The binder covers a surface of the Acinetobacter zinc ribbon domain-containing protein made up of loops near the N-terminus, a stretch of strands, and a helix with the loop leading into it.

Target sequence: MATYDYRCESCDKYIPVDCSNIKVGDDVSFTTTYQTSRTARFSSKQGTVKAITGDVCEINVGKKTYLRNISNVSPSDAPNALTYALFGTCKCDKEVTPNGD

Starting binder: SKYKNMFMRIVRRTRRIMRKSFRAARIVLRRELRRLERLLKKLPYSSYLMMWLNTMKQLFRDLEYVVRKGSKKRKRRLMEDFRKFENYLKNFN

Modelled complex:
Amino acid sequence: MATYDYRCESCDKYIPVDCSNIKVGDDVSFTTTYQTSRTARFSSKQGTVKAITGDVCEINVGKKTYLRNISNVSPSDAPNALTYALFGTCKCDKEVTPNGD
Amino acid sequence: SKYKNMFMRIVRRTRRIMRKSFRAARIVLRRELRRLERLLKKLPYSSYLMMWLNTMKQLFRDLEYVVRKGSKKRKRRLMEDFRKFENYLKNFN
């Protein structure tokens, strides 16, 4: 299915993802901190949602399981934080002036 | 890292080709992404590599749209986005 991949037709910026629509079985991405005895590193992970309990997603990445708040998880198809930072976030829905200027 | 340079080379090549033909750039970028995805699947997870890969995938979807239905404005915006990504990679440290 070919979608816009979250790009707004009006401003050509990327539409914020709605994390509340994430379901069991979805492919999602998230960021973790990985630490060794010498360094701390940030890691982007991608996996499959196996369960959702309240606001917490159980996500399988290979043989590992991660618990992440749903607000910190995105569909794997969605633009990531870098995309929004570099190319822009759509703000069209945040304007509530019906008369426009 | 050596993978940053790999991403940067692909972006630069794609930009050069887009100046002449968006259709040709779509073909080349699709091929490079498939190769890159196969390579990265063999590696341990890395936040930077996955983030860069997904950003390039998003740019590829935009390129597909532009080839099919893109206006001159949309084409110029896509060129700007590739430039921004290349600059990000160049300055990443």

All structures and effects here are model predictions, untested by experiment. Each mutant is compared with the template, the best binder so far, and mutations always refer to the binder.

## Mutant 1

Q: What does K73→R + K84→V do on helix 4?

A: Predicted binding is essentially unchanged. Both lysines only graze the target. R73 gains a salt bridge to target D12 and hydrogen bonds to the backbone of E9 and S10, while V84 rests against target L86 and F87, yet these contacts bring no net benefit.

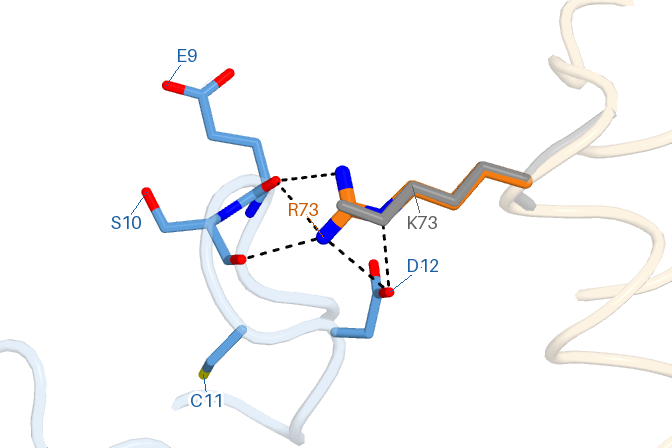
K73→R beside target E9, S10, C11 and D12, with the old binder overlaid on the new pose (old side chain gray, new orange, target blue). Throughout, dashed lines are the polar contacts of just the one model drawn; a bond that most other predictions lack is treated as absent in the text.

## Mutant 2

Q: How does N54→T + R74→W fare?

A: It underperforms in silico. N54 on helix 3 brushes target N80, and R74 on helix 4 lies against the like-charged target R7. The mutant cannot be placed reliably, so its contacts offer no explanation.

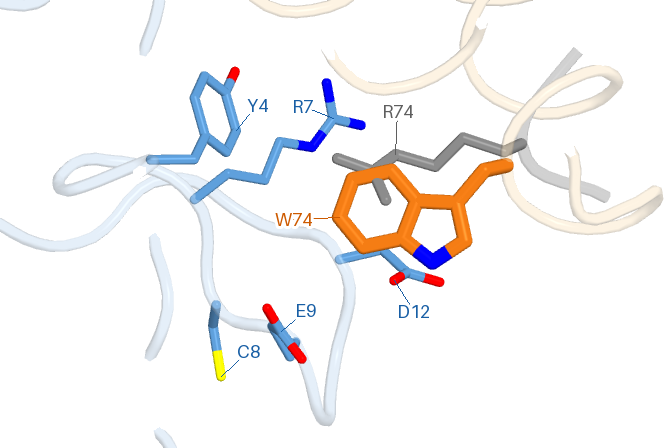
R74→W near target Y4, R7, C8, E9 and D12.

## Mutant 3

Q: What about F60→Y + R83→D, on helices 3 and 4?

A: The predicted effect is neutral. Neither position touches the target consistently, before or after, which probably explains why even a charge reversal is tolerated.

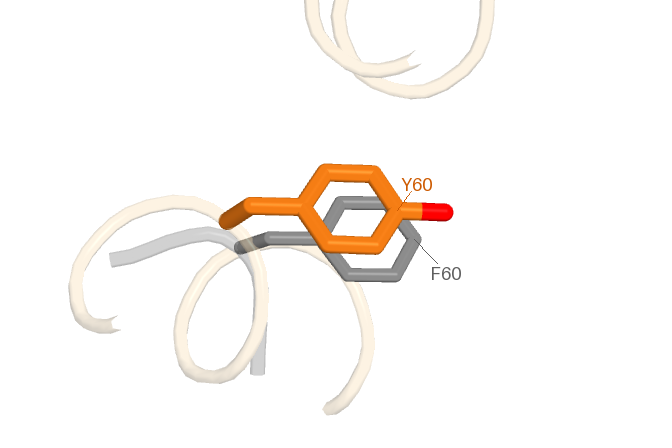
F60→Y, with no target residue close enough to draw.

## Mutant 4

Q: What follows from S47→T on helix 3?

A: Predicted affinity stays about level. Serine and threonine, both small and polar, merely skim target F42.

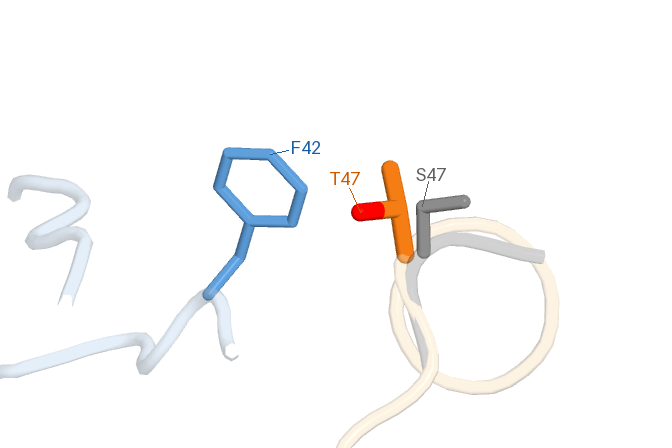
S47→T near target F42, with the old binder overlaid on the new pose.

## Mutant 5

Q: What happens with D81→K on helix 4?

A: Predicted binding is improved. Aspartate pairs with target R7, whereas lysine hydrogen-bonds to target Y14 and the D12 backbone, keeping contact with F87. Binder R77 gains a salt bridge to target D12, although binder D62 loses its own to R7. A long, positive side chain probably suits this loop, which carries the acidic E9 and D12. This mutant becomes the template.

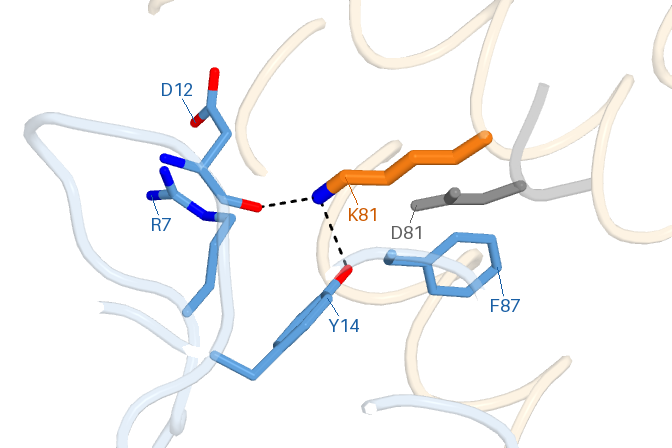
D81→K among target R7, D12, Y14 and F87.

## Mutant 6

Q: How does Q58→E + R61→H on helix 3 compare?

A: Predicted affinity decreases sharply. Q58 hydrogen-bonds to target D5 and lies against Y14; E58 instead contacts target P79, N80 and T83. R61 grazes target D5 and D77, while H61 bonds through its backbone to target Y4. Binder K81 also loses target D12. A more negative binder may suit this acidic area poorly, though neither mutation is isolated.

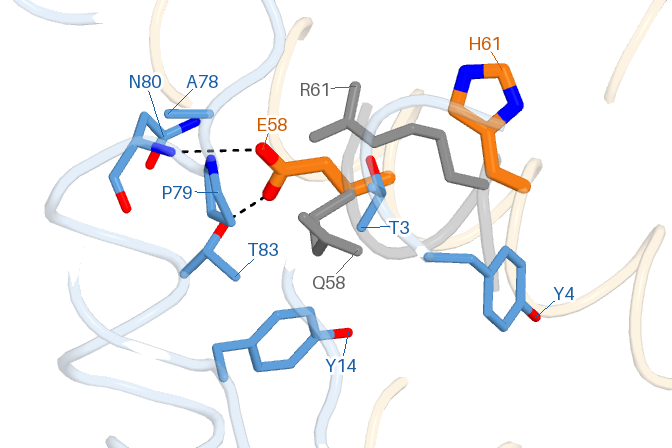
Q58→E + R61→H near target Y4, Y14, P79, N80 and T83.

## Mutant 7

Q: What does S47→D + Q58→F do on helix 3?

A: It outperforms the template in silico. S47 has no lasting contact, while D47 forms a salt bridge with target K45. F58 trades glutamine's hydrogen bond to target D5 for packing among Y6, Y14, A78 and P79. Charge pairing and ring burial could both contribute, and both mutations are carried forward.

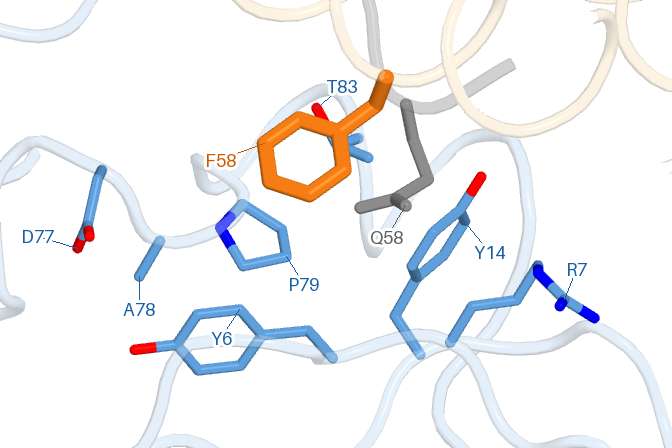
Q58→F among target Y6, Y14, A78 and P79.

## Mutant 8

Q: What is the effect of F58→G?

A: The predicted effect is negative. Glycine gives up the ring's packing and only brushes target Y4. Hydrogen bonds from binder N54 and T55 to target N80 and T83 also vanish, suggesting that the ring helps seat helix 3. Glycine may also loosen the helix itself.

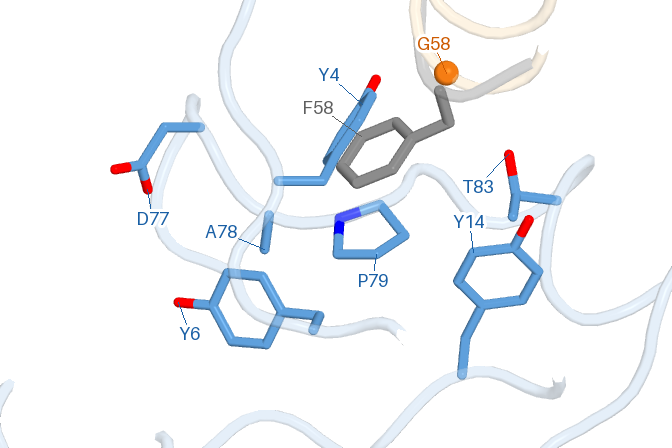
F58→G near target Y4, Y6, Y14, A78 and P79.

## Mutant 9

Q: How does N54→W on helix 3 fare?

A: Predicted binding is reduced. Tryptophan lies against target D77 and N80 and bonds to the A78 backbone, but loses asparagine's hydrogen bond to N80. This polar loop seems to prefer a compact amide to a bulky ring.

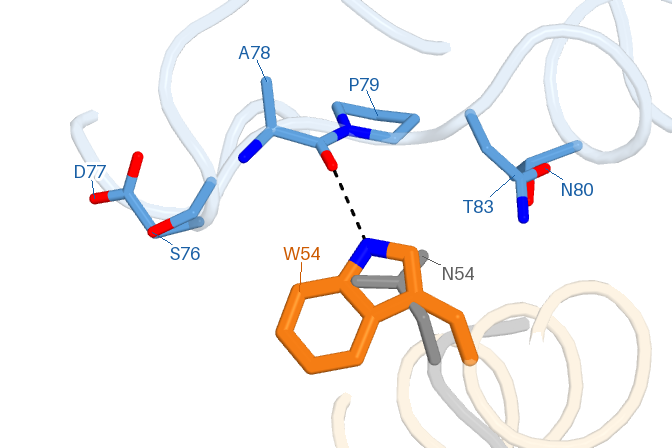
N54→W beside target D77, A78 and N80.

## Mutant 10

Q: What comes of L40→Q + F85→W?

A: Predicted affinity increases. Position 40, on helix 2, makes no lasting target contact either way. On helix 4, W85 covers target L86 and F87 as phenylalanine does, while binder Y45 gains contacts with target Q46 and V61. The larger ring may fit the hydrophobic patch better, but neither mutation is tested alone. Both enter the template.

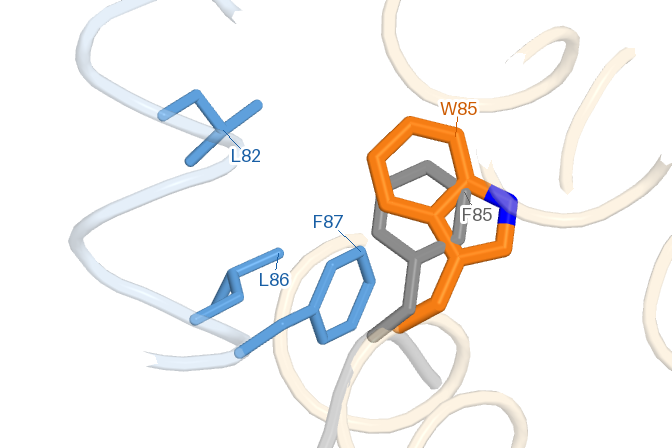
F85→W beside target L82, L86 and F87.

## Mutant 11

Q: What does D47→N do?

A: It underperforms in silico. Aspartate hydrogen-bonds to target S43 and pairs with K45. Asparagine bonds instead to the target backbone at F42 and S44, losing the salt bridge. Since the two are similar in shape, the charge probably matters.

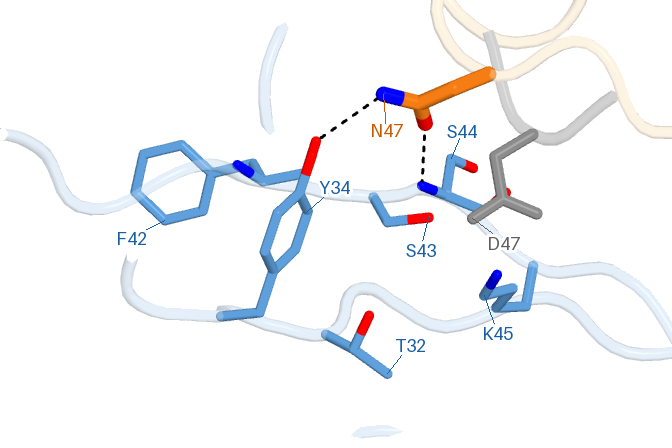
D47→N near target F42, S43, S44 and K45.

## Mutant 12

Q: How about R61→Y on helix 3?

A: Predicted binding is about the same. Arginine rests against target D5, while tyrosine reaches target M1 and the A2 backbone, apparently an even trade.

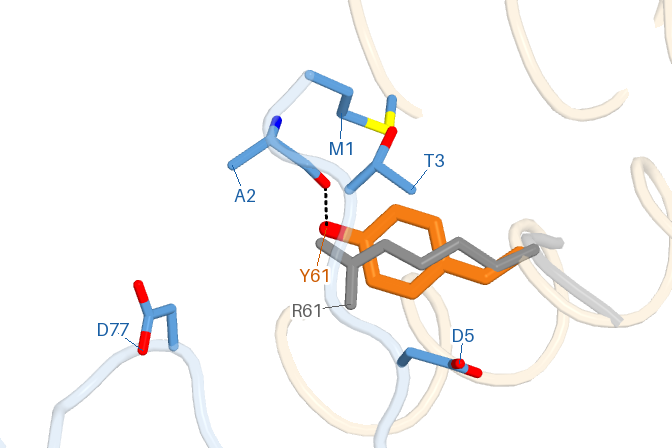
R61→Y near target M1, A2 and D5.

## Mutant 13

Q: What results from M51→L + Y88→F, on helices 3 and 4?

A: Predicted affinity decreases. L51 keeps methionine's contacts with target S44, N80 and L82 but loses S43, and F88 still covers target L82 and L86. Binder Y45 and D47 lose their hydrogen bonds to target Q46 and S43. Branched leucine may disturb the fit along the strand, though the missing tyrosine hydroxyl could also matter.

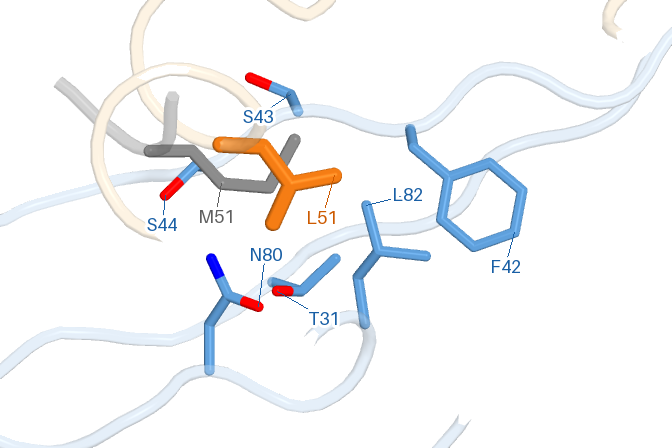
M51→L among target S43, S44, N80 and L82.

## Mutant 14

Q: How does T55→Y + F58→V on helix 3 compare?

A: The predicted effect is strongly negative. In the template, T55 hydrogen-bonds to target N80 and T83, and F58 nestles between the target's loops. The mutant has no trustworthy pose; crowding at 55 and lost packing at 58 are both plausible causes.

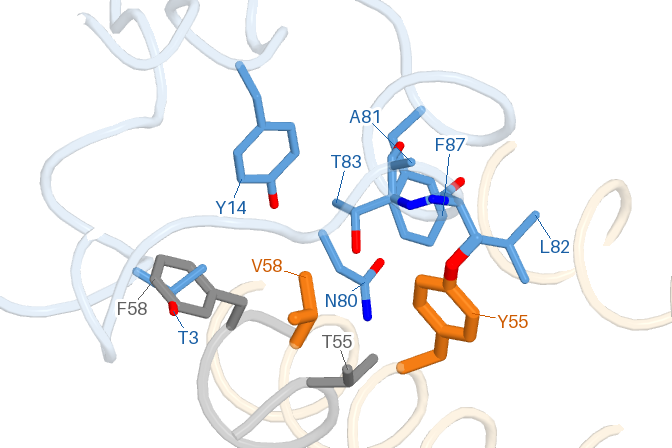
T55→Y + F58→V near target Y14, N80, T83 and F87.

## Mutant 15

Q: What happens with D47→M?

A: Predicted binding is reduced. Methionine cannot replace aspartate's bonds to target S43 and K45, and makes no lasting contact. Binder Y45 also loses target Q46 and V61. The position again appears to want an acid.

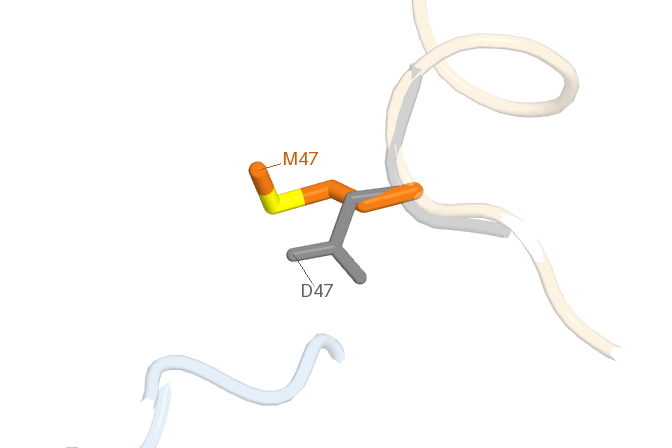
D47→M, with the old binder overlaid on the new pose and no target residue close enough to draw.

## Mutant 16

Q: What does K84→R do on helix 4?

A: Predicted affinity hardly moves. Lysine skims target L86 and F87, and arginine adds a hydrogen bond to the L86 backbone. As with valine earlier, extra contact here seems to count for little.

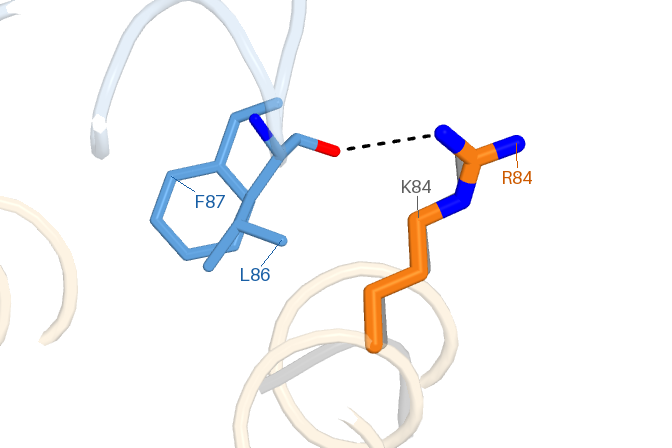
K84→R beside target L86 and F87.

## Mutant 17

Q: How does D47→S + T55→Q fare?

A: It underperforms badly in silico. S47 bonds to the target F42 backbone but gives up the K45 salt bridge. Q55 keeps target T83 and F87 but loses threonine's hydrogen bond to N80. Both losses may contribute.

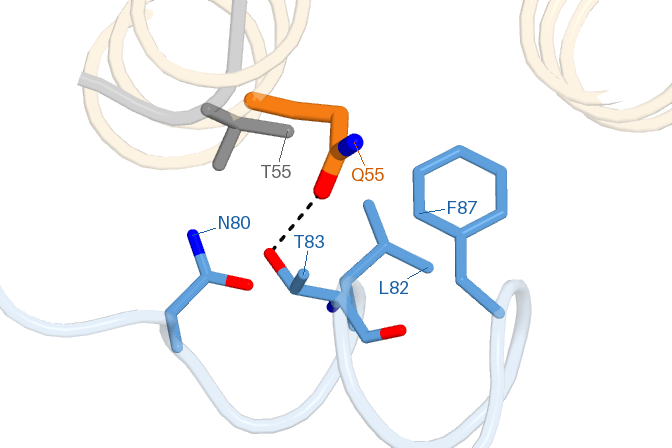
T55→Q among target N80, L82, T83 and F87.

## Mutant 18

Q: What is the effect of M50→V on helix 3?

A: Predicted binding is effectively unchanged. Valine sits against target Q46, which methionine only brushes, but the contact seems peripheral. The template stays.

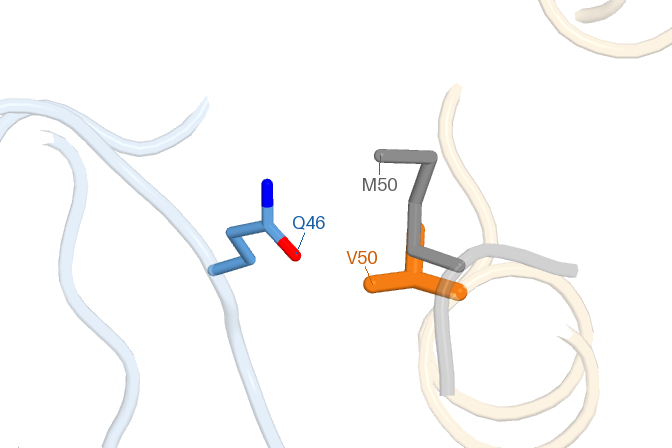
M50→V beside target Q46.

## What this target wants

The best design is mutant 10, which carries L40→Q + S47→D + Q58→F + D81→K + F85→W. It far outperforms the starting binder in silico, and its interface is predicted with confidence.

Final binder: SKYKNMFMRIVRRTRRIMRKSFRAARIVLRRELRRLERLQKKLPYSDYLMMWLNTMKFLFRDLEYVVRKGSKKRKRRLMEKFRKWENYLKNFN

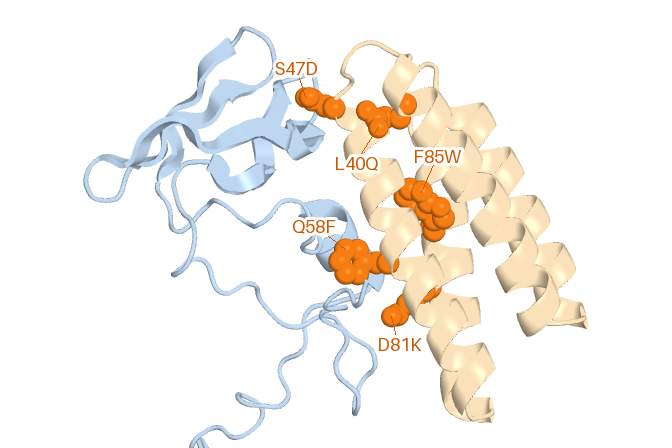
The final complex, with the target pale blue, the binder pale orange and side chains that differ from the start as orange spheres.

On binder helix 3, the predictions favor an acid at 47 facing target K45 and an aromatic ring at 58 among target Y6, Y14, A78 and P79. They also favor keeping the compact polar N54 and T55, which hydrogen-bond around target N80, and M51 beside target L82, although T55 and M51 are only mutated in pairs.

On helix 4, they favor lysine over aspartate at 81, with binder R74 and R77 also engaging the target's acidic loop at D12. Large aromatics, W85 and Y88, cover the hydrophobic patch of target L82, L86 and F87. Binder positions 50, 60, 73, 83 and 84 tolerate the changes tried, and 61 accepts tyrosine.

The predictions argue against removing the charge at 47, losing the ring at 58, or adding bulk at 54 and probably 55. They also caution against judging a mutation by its new contacts alone, since several mutants gain hydrogen bonds with no improvement in predicted binding.